The target was an addiction module toxin of the RelE/StbE family, the toxic half of a bacterial toxin-antitoxin pair. Its sequence: MKYKVIIRQKAEKQLNKLDDSMKLKIMRYIKQNLNNTDNPKKFGKALRYNLKGFWRYRVENYRIIAKIEKDKLVILIVQIDKRDKIYI

The site was an arginine-rich stretch of strands, flanked by a loop bearing a tyrosine and by the target's C-terminal tail. The binder was a three-helix minibinder of 68 residues, with this starting sequence: SILDKFTAAFEEKAAGLSPENRAKAREPFDIENADHAKKFAAAKGEGEFKSLVDEHKEVLLDIIAVYQ

This is the structural model for those sequences.
Amino acid sequence: MKYKVIIRQKAEKQLNKLDDSMKLKIMRYIKQNLNNTDNPKKFGKALRYNLKGFWRYRVENYRIIAKIEKDKLVILIVQIDKRDKIYI
Amino acid sequence: SILDKFTAAFEEKAAGLSPENRAKAREPFDIENADHAKKFAAAKGEGEFKSLVDEHKEVLLDIIAVYQ
Repeated sequence: MKYKVIIRQKAEKQLNKLDDSMKLKIMRYIKQNLNNTDNPKKFGKALRYNLKGFWRYRVENYRIIAKIEKDKLVILIVQIDKRDKIYI
Repeated sequence: SILDKFTAAFEEKAAGLSPENRAKAREPFDIENADHAKKFAAAKGEGEFKSLVDEHKEVLLDIIAVYQ
């Protein structure tokens, strides 16, 4: 059974704000690794506790936050943003 | 303390969220912070401590990303 990627409007706007090179890399990642996959969990990390159902994928310094909807066979991409820095 | 530093980092990153989403992000952060407190207290050596610091940074960033 194969999953289809749907990109939420907010995430699409985030993606469209990136320079063309980075946008292409992220779109390529989504096409090659997420769209039509039968194993959406293979390349991601499950978030836990109150974040259950959310998954994170990485492309260079960017995070893709998705919700996997098994009953609909959908990977819903909800956020795409640059990884921030934490100084500790 | 290291946990105080993570709490301060959370406050800084969460300031960009809406008040509603900031409040929602606080619960998973508090849970993860308490969980890591146990791990920090049990850490044996600098390498394990540094690995836990890096892990908790990623957890914090994941929480912020979900509630943006």

Each candidate made one swap in the working design, meaning the best design up to that point, and was compared with it. The structures and binding effects described here, however plausible, were computed and not measured.

## Candidate 1: K50R

Binder Lys50, in helix 3, had no steady contact with the target. K50R was worth a look, because it was predicted to improve binding. The arginine hydrogen-bonded to the backbone of target Ile88, and binder Lys57 also gained contacts with that residue. The longer side chain probably helped secure the target's tail, and the swap was kept.

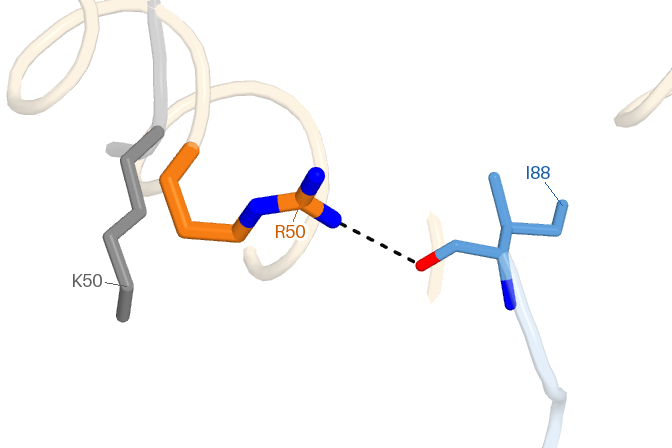
K50R beside target Ile88, with the old side chain in gray, the new one in orange and the target in blue. Throughout, dashed lines are the polar contacts of just the one model drawn; the discussion ignores those that don't recur across predictions.

## Candidate 2: I31L

Binder Ile31, in helix 2, rested against target Tyr49. When I31L was introduced into the working design, predicted binding improved greatly. Leucine lay against the same tyrosine, so the contacts did not explain the gain, though leucine's greater preference for helices may have contributed. The swap was kept.

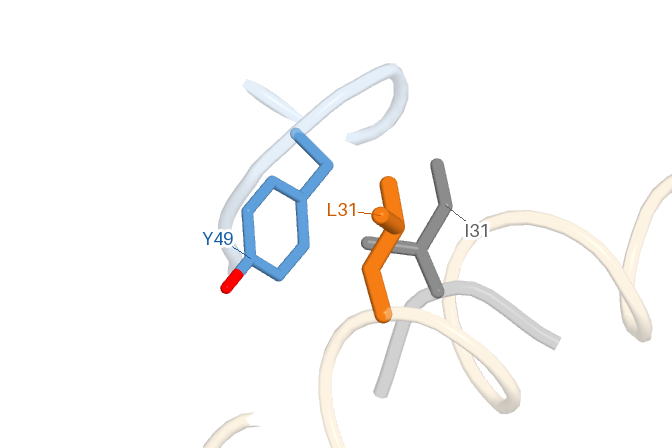
I31L beside target Tyr49.

## Candidate 3: I2E

Binder Ile2, in helix 1, packed against target Ile88. With I2E, modelled binding weakened sharply. Glutamate only grazed that residue, and hydrogen bonds to the backbone of target Gln79, Lys85 and Ile88 were lost. A charged group likely made a poor neighbor for the nonpolar side chain ending the tail. The swap was dropped.

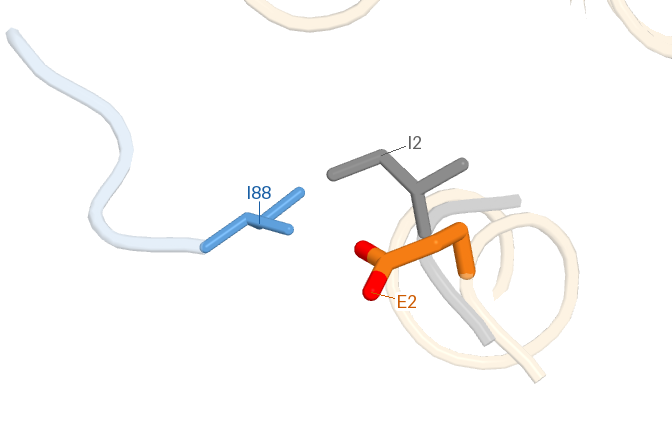
I2E beside target Ile88.

## Candidate 4: D35V

Binder Asp35, in helix 2, formed a salt bridge with target Arg48. Once D35V was engineered in, the binder was predicted to be a much looser partner. Valine hardly reached target Arg48 or Tyr49, and the missing charge pair was the likely cause. Aspartate stayed.

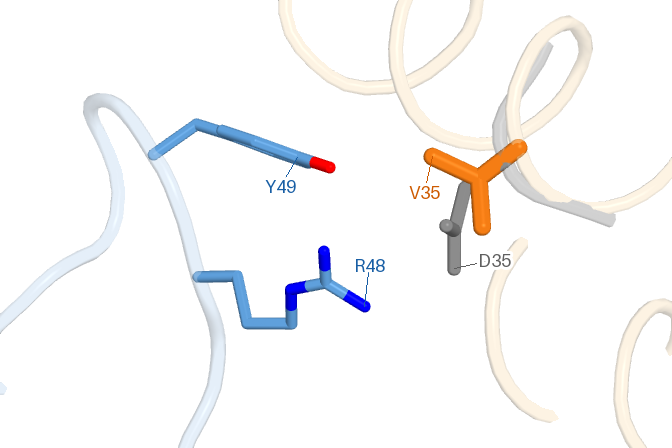
D35V with target Arg48 and Tyr49.

## Candidate 5: E55D

Binder Glu55, in helix 3, made a salt bridge to target Lys45. E55D was of interest because it left predicted binding about where it was. The shorter aspartate held no steady target contact, which suggested that this bridge contributed little. The swap was not carried forward.

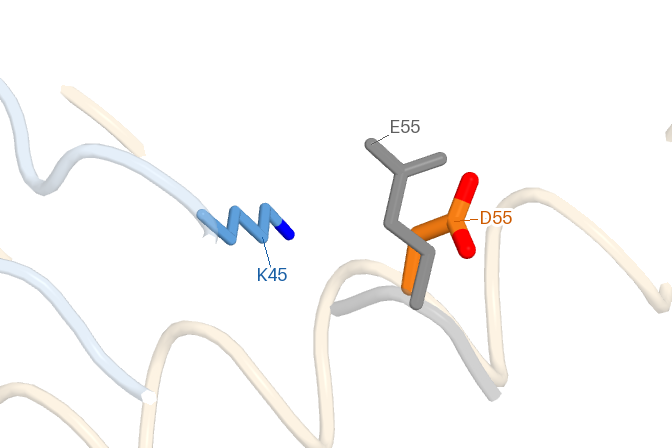
E55D with target Lys45.

## Candidate 6: E32L

Binder Glu32, in helix 2, formed a salt bridge with target Arg48 and leaned on Tyr49. When E32L entered the working design, computed binding weakened. Leucine still met the tyrosine but could not pair with the arginine, and binder Asp35 also turned from target Arg48 to Tyr49. Losing these bridges probably outweighed the new contacts, and the swap was dropped.

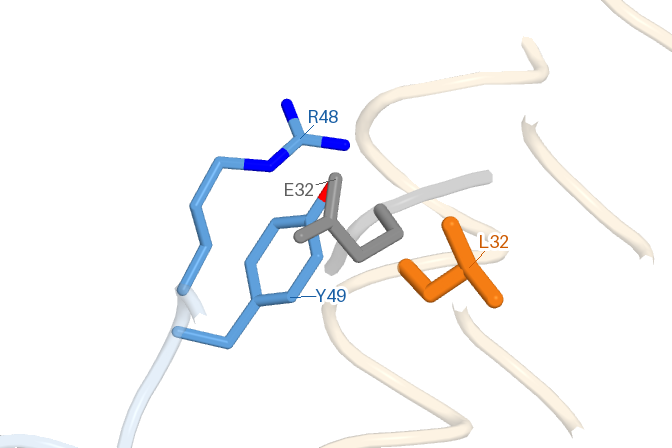
E32L with target Arg48 and Tyr49.

## Candidate 7: D62E

Binder Asp62, in helix 3, packed against target Leu47 and Arg56 and formed salt bridges with Arg56 and Arg63. With D62E, predicted binding fell steeply. Glutamate paired with target Lys45 and Arg56, giving up Arg63. Since the charge was unchanged, the extra length seemed to have misplaced the carboxylate. Aspartate was retained.

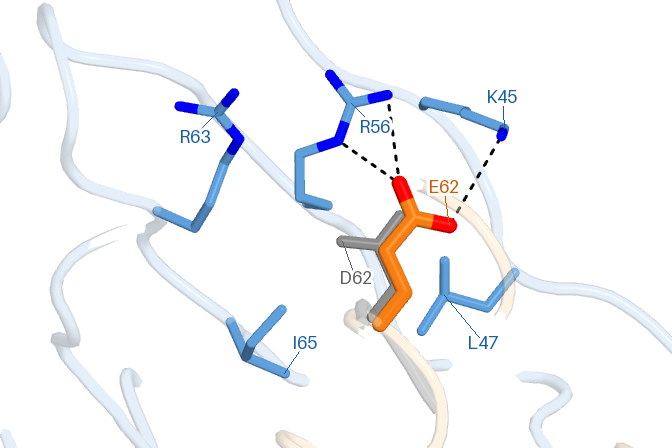
D62E among target Lys45, Leu47, Arg56, Arg63 and Ile65.

## Candidate 8: P28Q

Binder Pro28, in helix 2, sat against target Asn50 and Leu51. Engineering in P28Q gave the target a tighter predicted partner. Glutamine hydrogen-bonded to the backbone of target Arg48 and Asn50 while packing against Tyr49 and Leu51. Its amide probably gripped the loop in a way proline could not. The swap was kept.

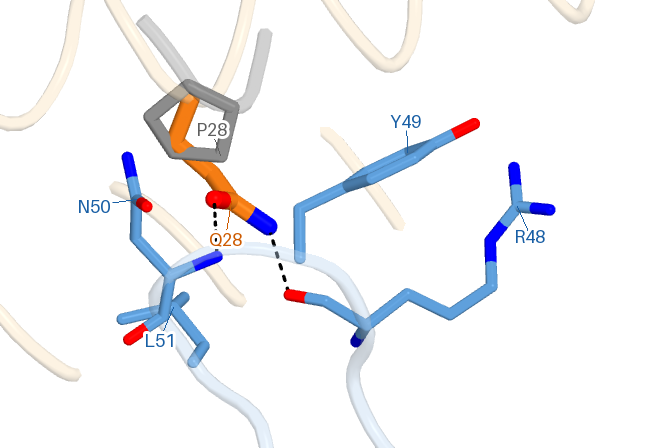
P28Q with target Arg48, Tyr49, Asn50 and Leu51.

## Candidate 9: L60V

Binder Leu60, in helix 3, touched target Ile86. L60V merited a look, because it hardly moved modelled binding. Valine reached the same isoleucine, so a smaller aliphatic side chain apparently sufficed. The working design retained leucine.

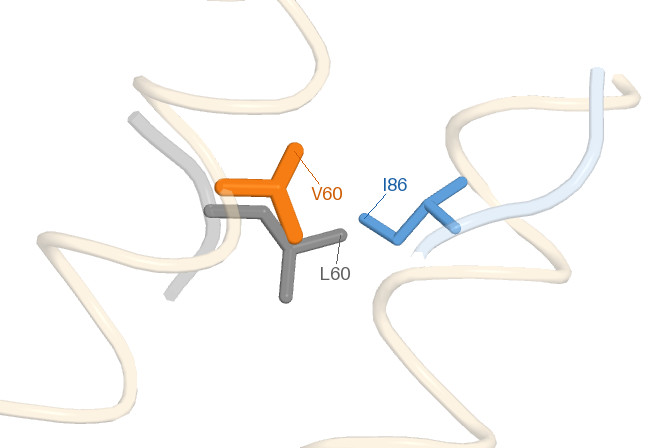
L60V beside target Ile86.

## Candidate 10: E58R

Binder Glu58, in helix 3, formed salt bridges with target Arg56, Arg63 and Arg83, and its backbone hydrogen-bonded to Arg83. When E58R was introduced, predicted binding was greatly weakened. The variant could not be placed reliably on the target, leaving its contacts unknown. Repulsion between the new positive charge and the arginine cluster was a likely cause. The swap was dropped.

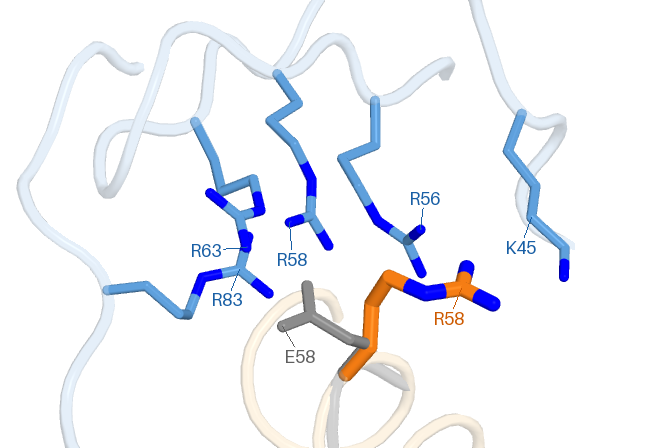
E58R laid onto the earlier design's pose, with target Lys45, Arg56, Arg58, Arg63 and Arg83.

## Candidate 11: K39S

Binder Lys39, in helix 2, lay near the like charge of target Arg48. With K39S, computed binding held steady. Serine made no lasting target contact, and any repulsion it relieved was presumably small. Lysine stayed.

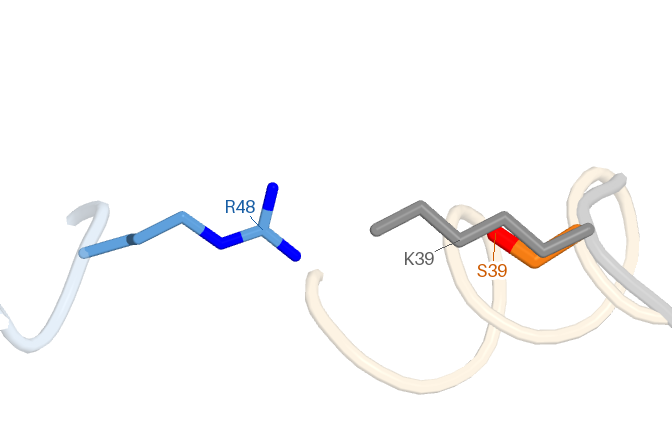
K39S with target Arg48.

## Candidate 12: L60W

Binder Leu60 again started out against target Ile86. With L60W built in, the target was expected to find the binder a looser partner. Tryptophan made no consistent target contact, and binder Lys13, Arg50 and Val53 lost contacts with the target's tail. Given that valine was tolerated, the ring was probably too bulky to settle there. The swap was dropped.

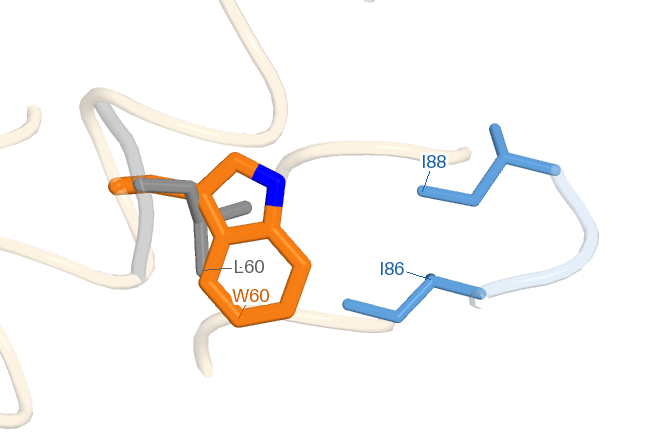
L60W with target Ile86 and Ile88.

## Candidate 13: Q28I

Binder Gln28 hydrogen-bonded to the backbone of target Arg48 and Asn50 and lay against Tyr49 and Leu51. Q28I was worth a look, because it severely impaired predicted binding. Isoleucine packed against target Tyr49, Asn50 and Leu51 but, like proline before it, made no hydrogen bonds to them. Packing alone seemed a poor substitute, and glutamine stayed.

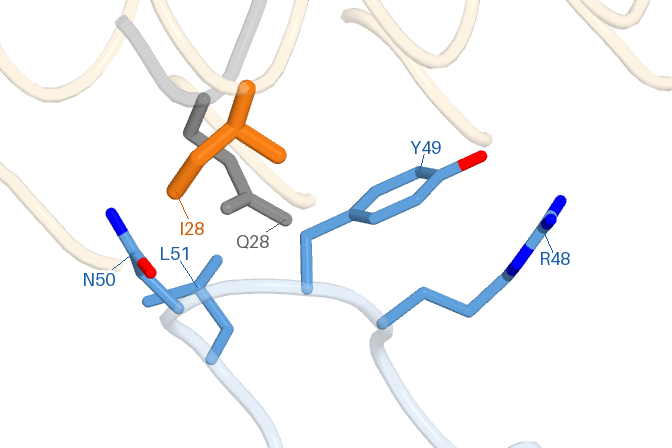
Q28I with target Arg48, Tyr49, Asn50 and Leu51.

## Candidate 14: E32L alongside Gln28

Binder Glu32 still paired with target Arg48 and touched Tyr49. When E32L was introduced into the working design, now carrying Gln28, modelled binding was much weakened. Leucine only brushed target Tyr49, the salt bridge was gone, and binder Gln28 lost its hold on target Tyr49 and the Arg48 backbone. The glutamate may therefore also have supported the nearby glutamine. The swap was dropped.

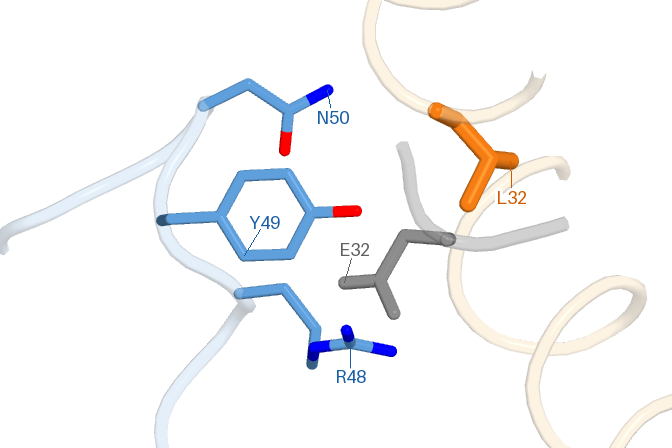
E32L with target Arg48, Tyr49 and Asn50.

## Candidate 15: A65T

Binder Ala65, in helix 3, hydrogen-bonded through its backbone to target Gln79. With A65T, predicted binding stayed about level. Threonine preserved that bond and added packing against target Arg63, Ile65 and Gln79, while binder Val66 lost touch with target Phe54. Gain and loss may have cancelled, and alanine was retained.

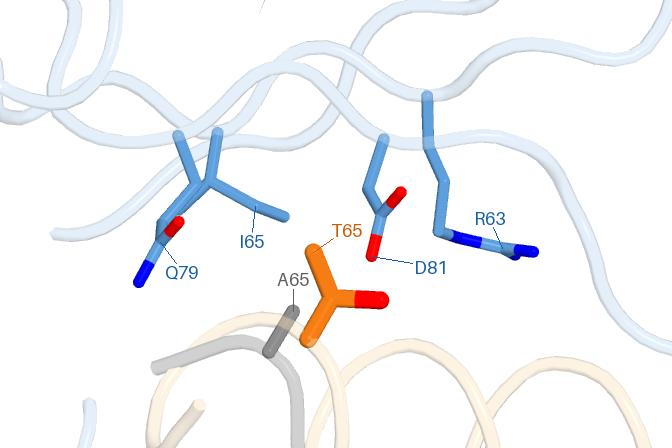
A65T among target Arg63, Ile65, Gln79 and Asp81.

## Candidate 16: Y67I

Binder Tyr67, at the end of helix 3, rested on target Leu51. Engineering in Y67I left the binder an essentially unchanged partner in the predictions. Isoleucine covered the same leucine, suggesting that neither the ring nor its hydroxyl was needed. The swap was not carried forward.

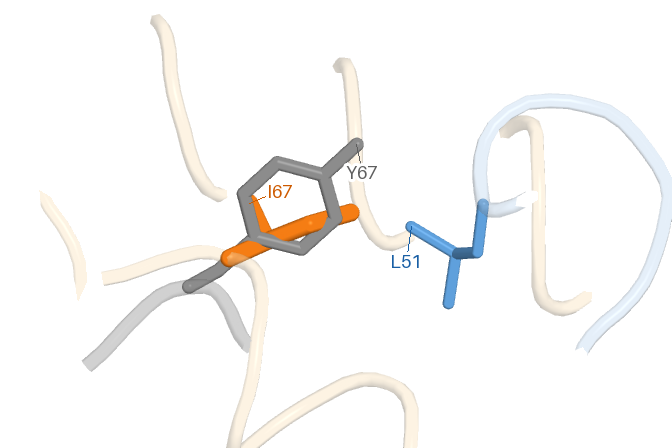
Y67I beside target Leu51.

## Candidate 17: E32M

Binder Glu32 bridged to target Arg48 and lay against Tyr49, as before. E32M was of interest because it greatly impaired computed binding. No trustworthy bound arrangement emerged, so there were no contacts to interpret. As with leucine, the absent negative charge was the likely problem. Glutamate stayed.

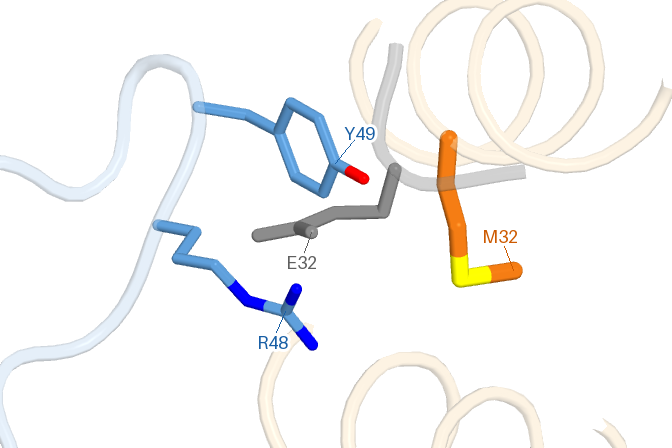
E32M with target Arg48 and Tyr49.

## Candidate 18: D35I

Binder Asp35 held its salt bridge with target Arg48. When D35I went into the working design, predicted binding weakened sharply. Isoleucine made only glancing contact with target Tyr49. Like valine, it removed the charge and put a beta-branched side chain in a helix, and either could have hurt. The swap was dropped.

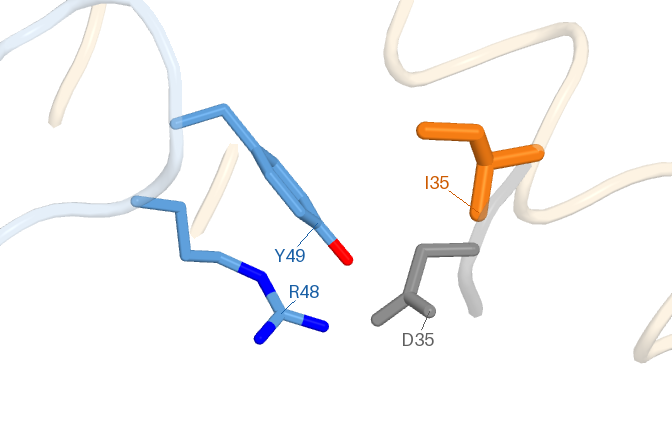
D35I with target Arg48 and Tyr49.

## Candidate 19: D62Q

Binder Asp62 packed against target Leu47 and Arg56, and by this point its salt bridges were with Arg56 and Arg83. With D62Q, modelled binding became far weaker. The variant's position on the target was too uncertain to assign contacts. Glutamine is neutral and about as long as glutamate, so the result fitted a need for a short acid here. Aspartate stayed.

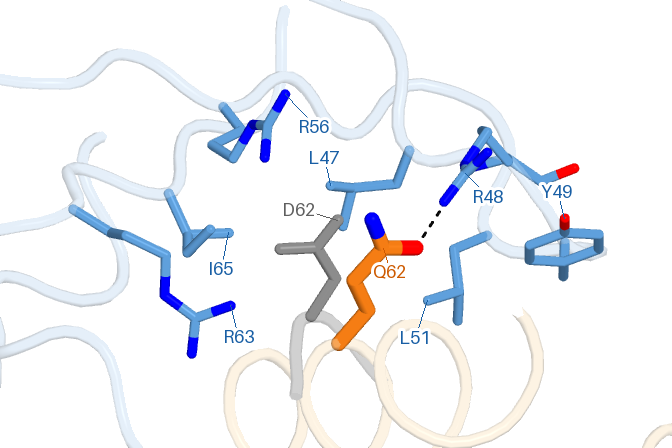
D62Q with target Leu47, Arg48, Tyr49, Leu51, Arg56, Arg63 and Ile65.

## The final design and what the target favored

The best design overall was candidate 8, which carried K50R, I31L and P28Q and was predicted to bind far better than the start, with a confidently modelled interface. Its sequence: SILDKFTAAFEEKAAGLSPENRAKAREQFDLENADHAKKFAAAKGEGEFRSLVDEHKEVLLDIIAVYQ

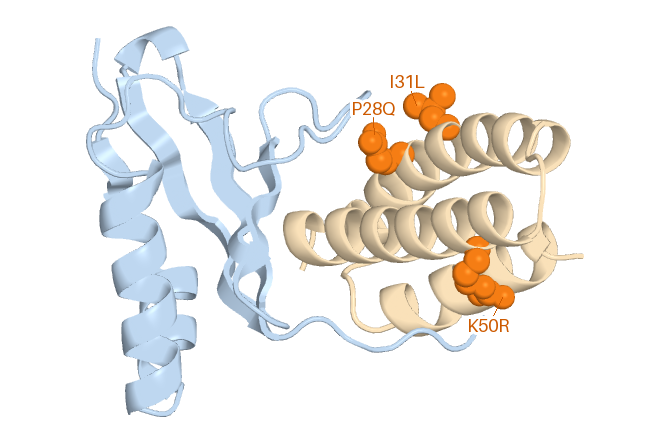
The whole final complex, with the target in pale blue, the binder in pale orange and the side chains that differ from the start as orange spheres.

The predictions favored acids facing the target's arginines. On binder helix 3, Glu58 and the short Asp62 served the cluster of target Arg56, Arg63 and Arg83. On helix 2, Glu32 and Asp35 served target Arg48. The loop carrying that arginine was best met by glutamine at binder position 28, hydrogen-bonding to its backbone, and by leucine at 31, against target Tyr49. Along the target's tail, the predictions favored a nonpolar isoleucine at binder position 2, arginine at 50 and a modest aliphatic side chain, leucine or valine, at 60.

Binder positions 39, 55, 65 and 67 tolerated the swaps tried, with no predicted gain. The changes the predictions disfavored were nonpolar replacements at 28, 32 or 35, a positive charge at 58, a longer side chain at 62 even if acidic, an acid at 2 and a bulky ring at 60.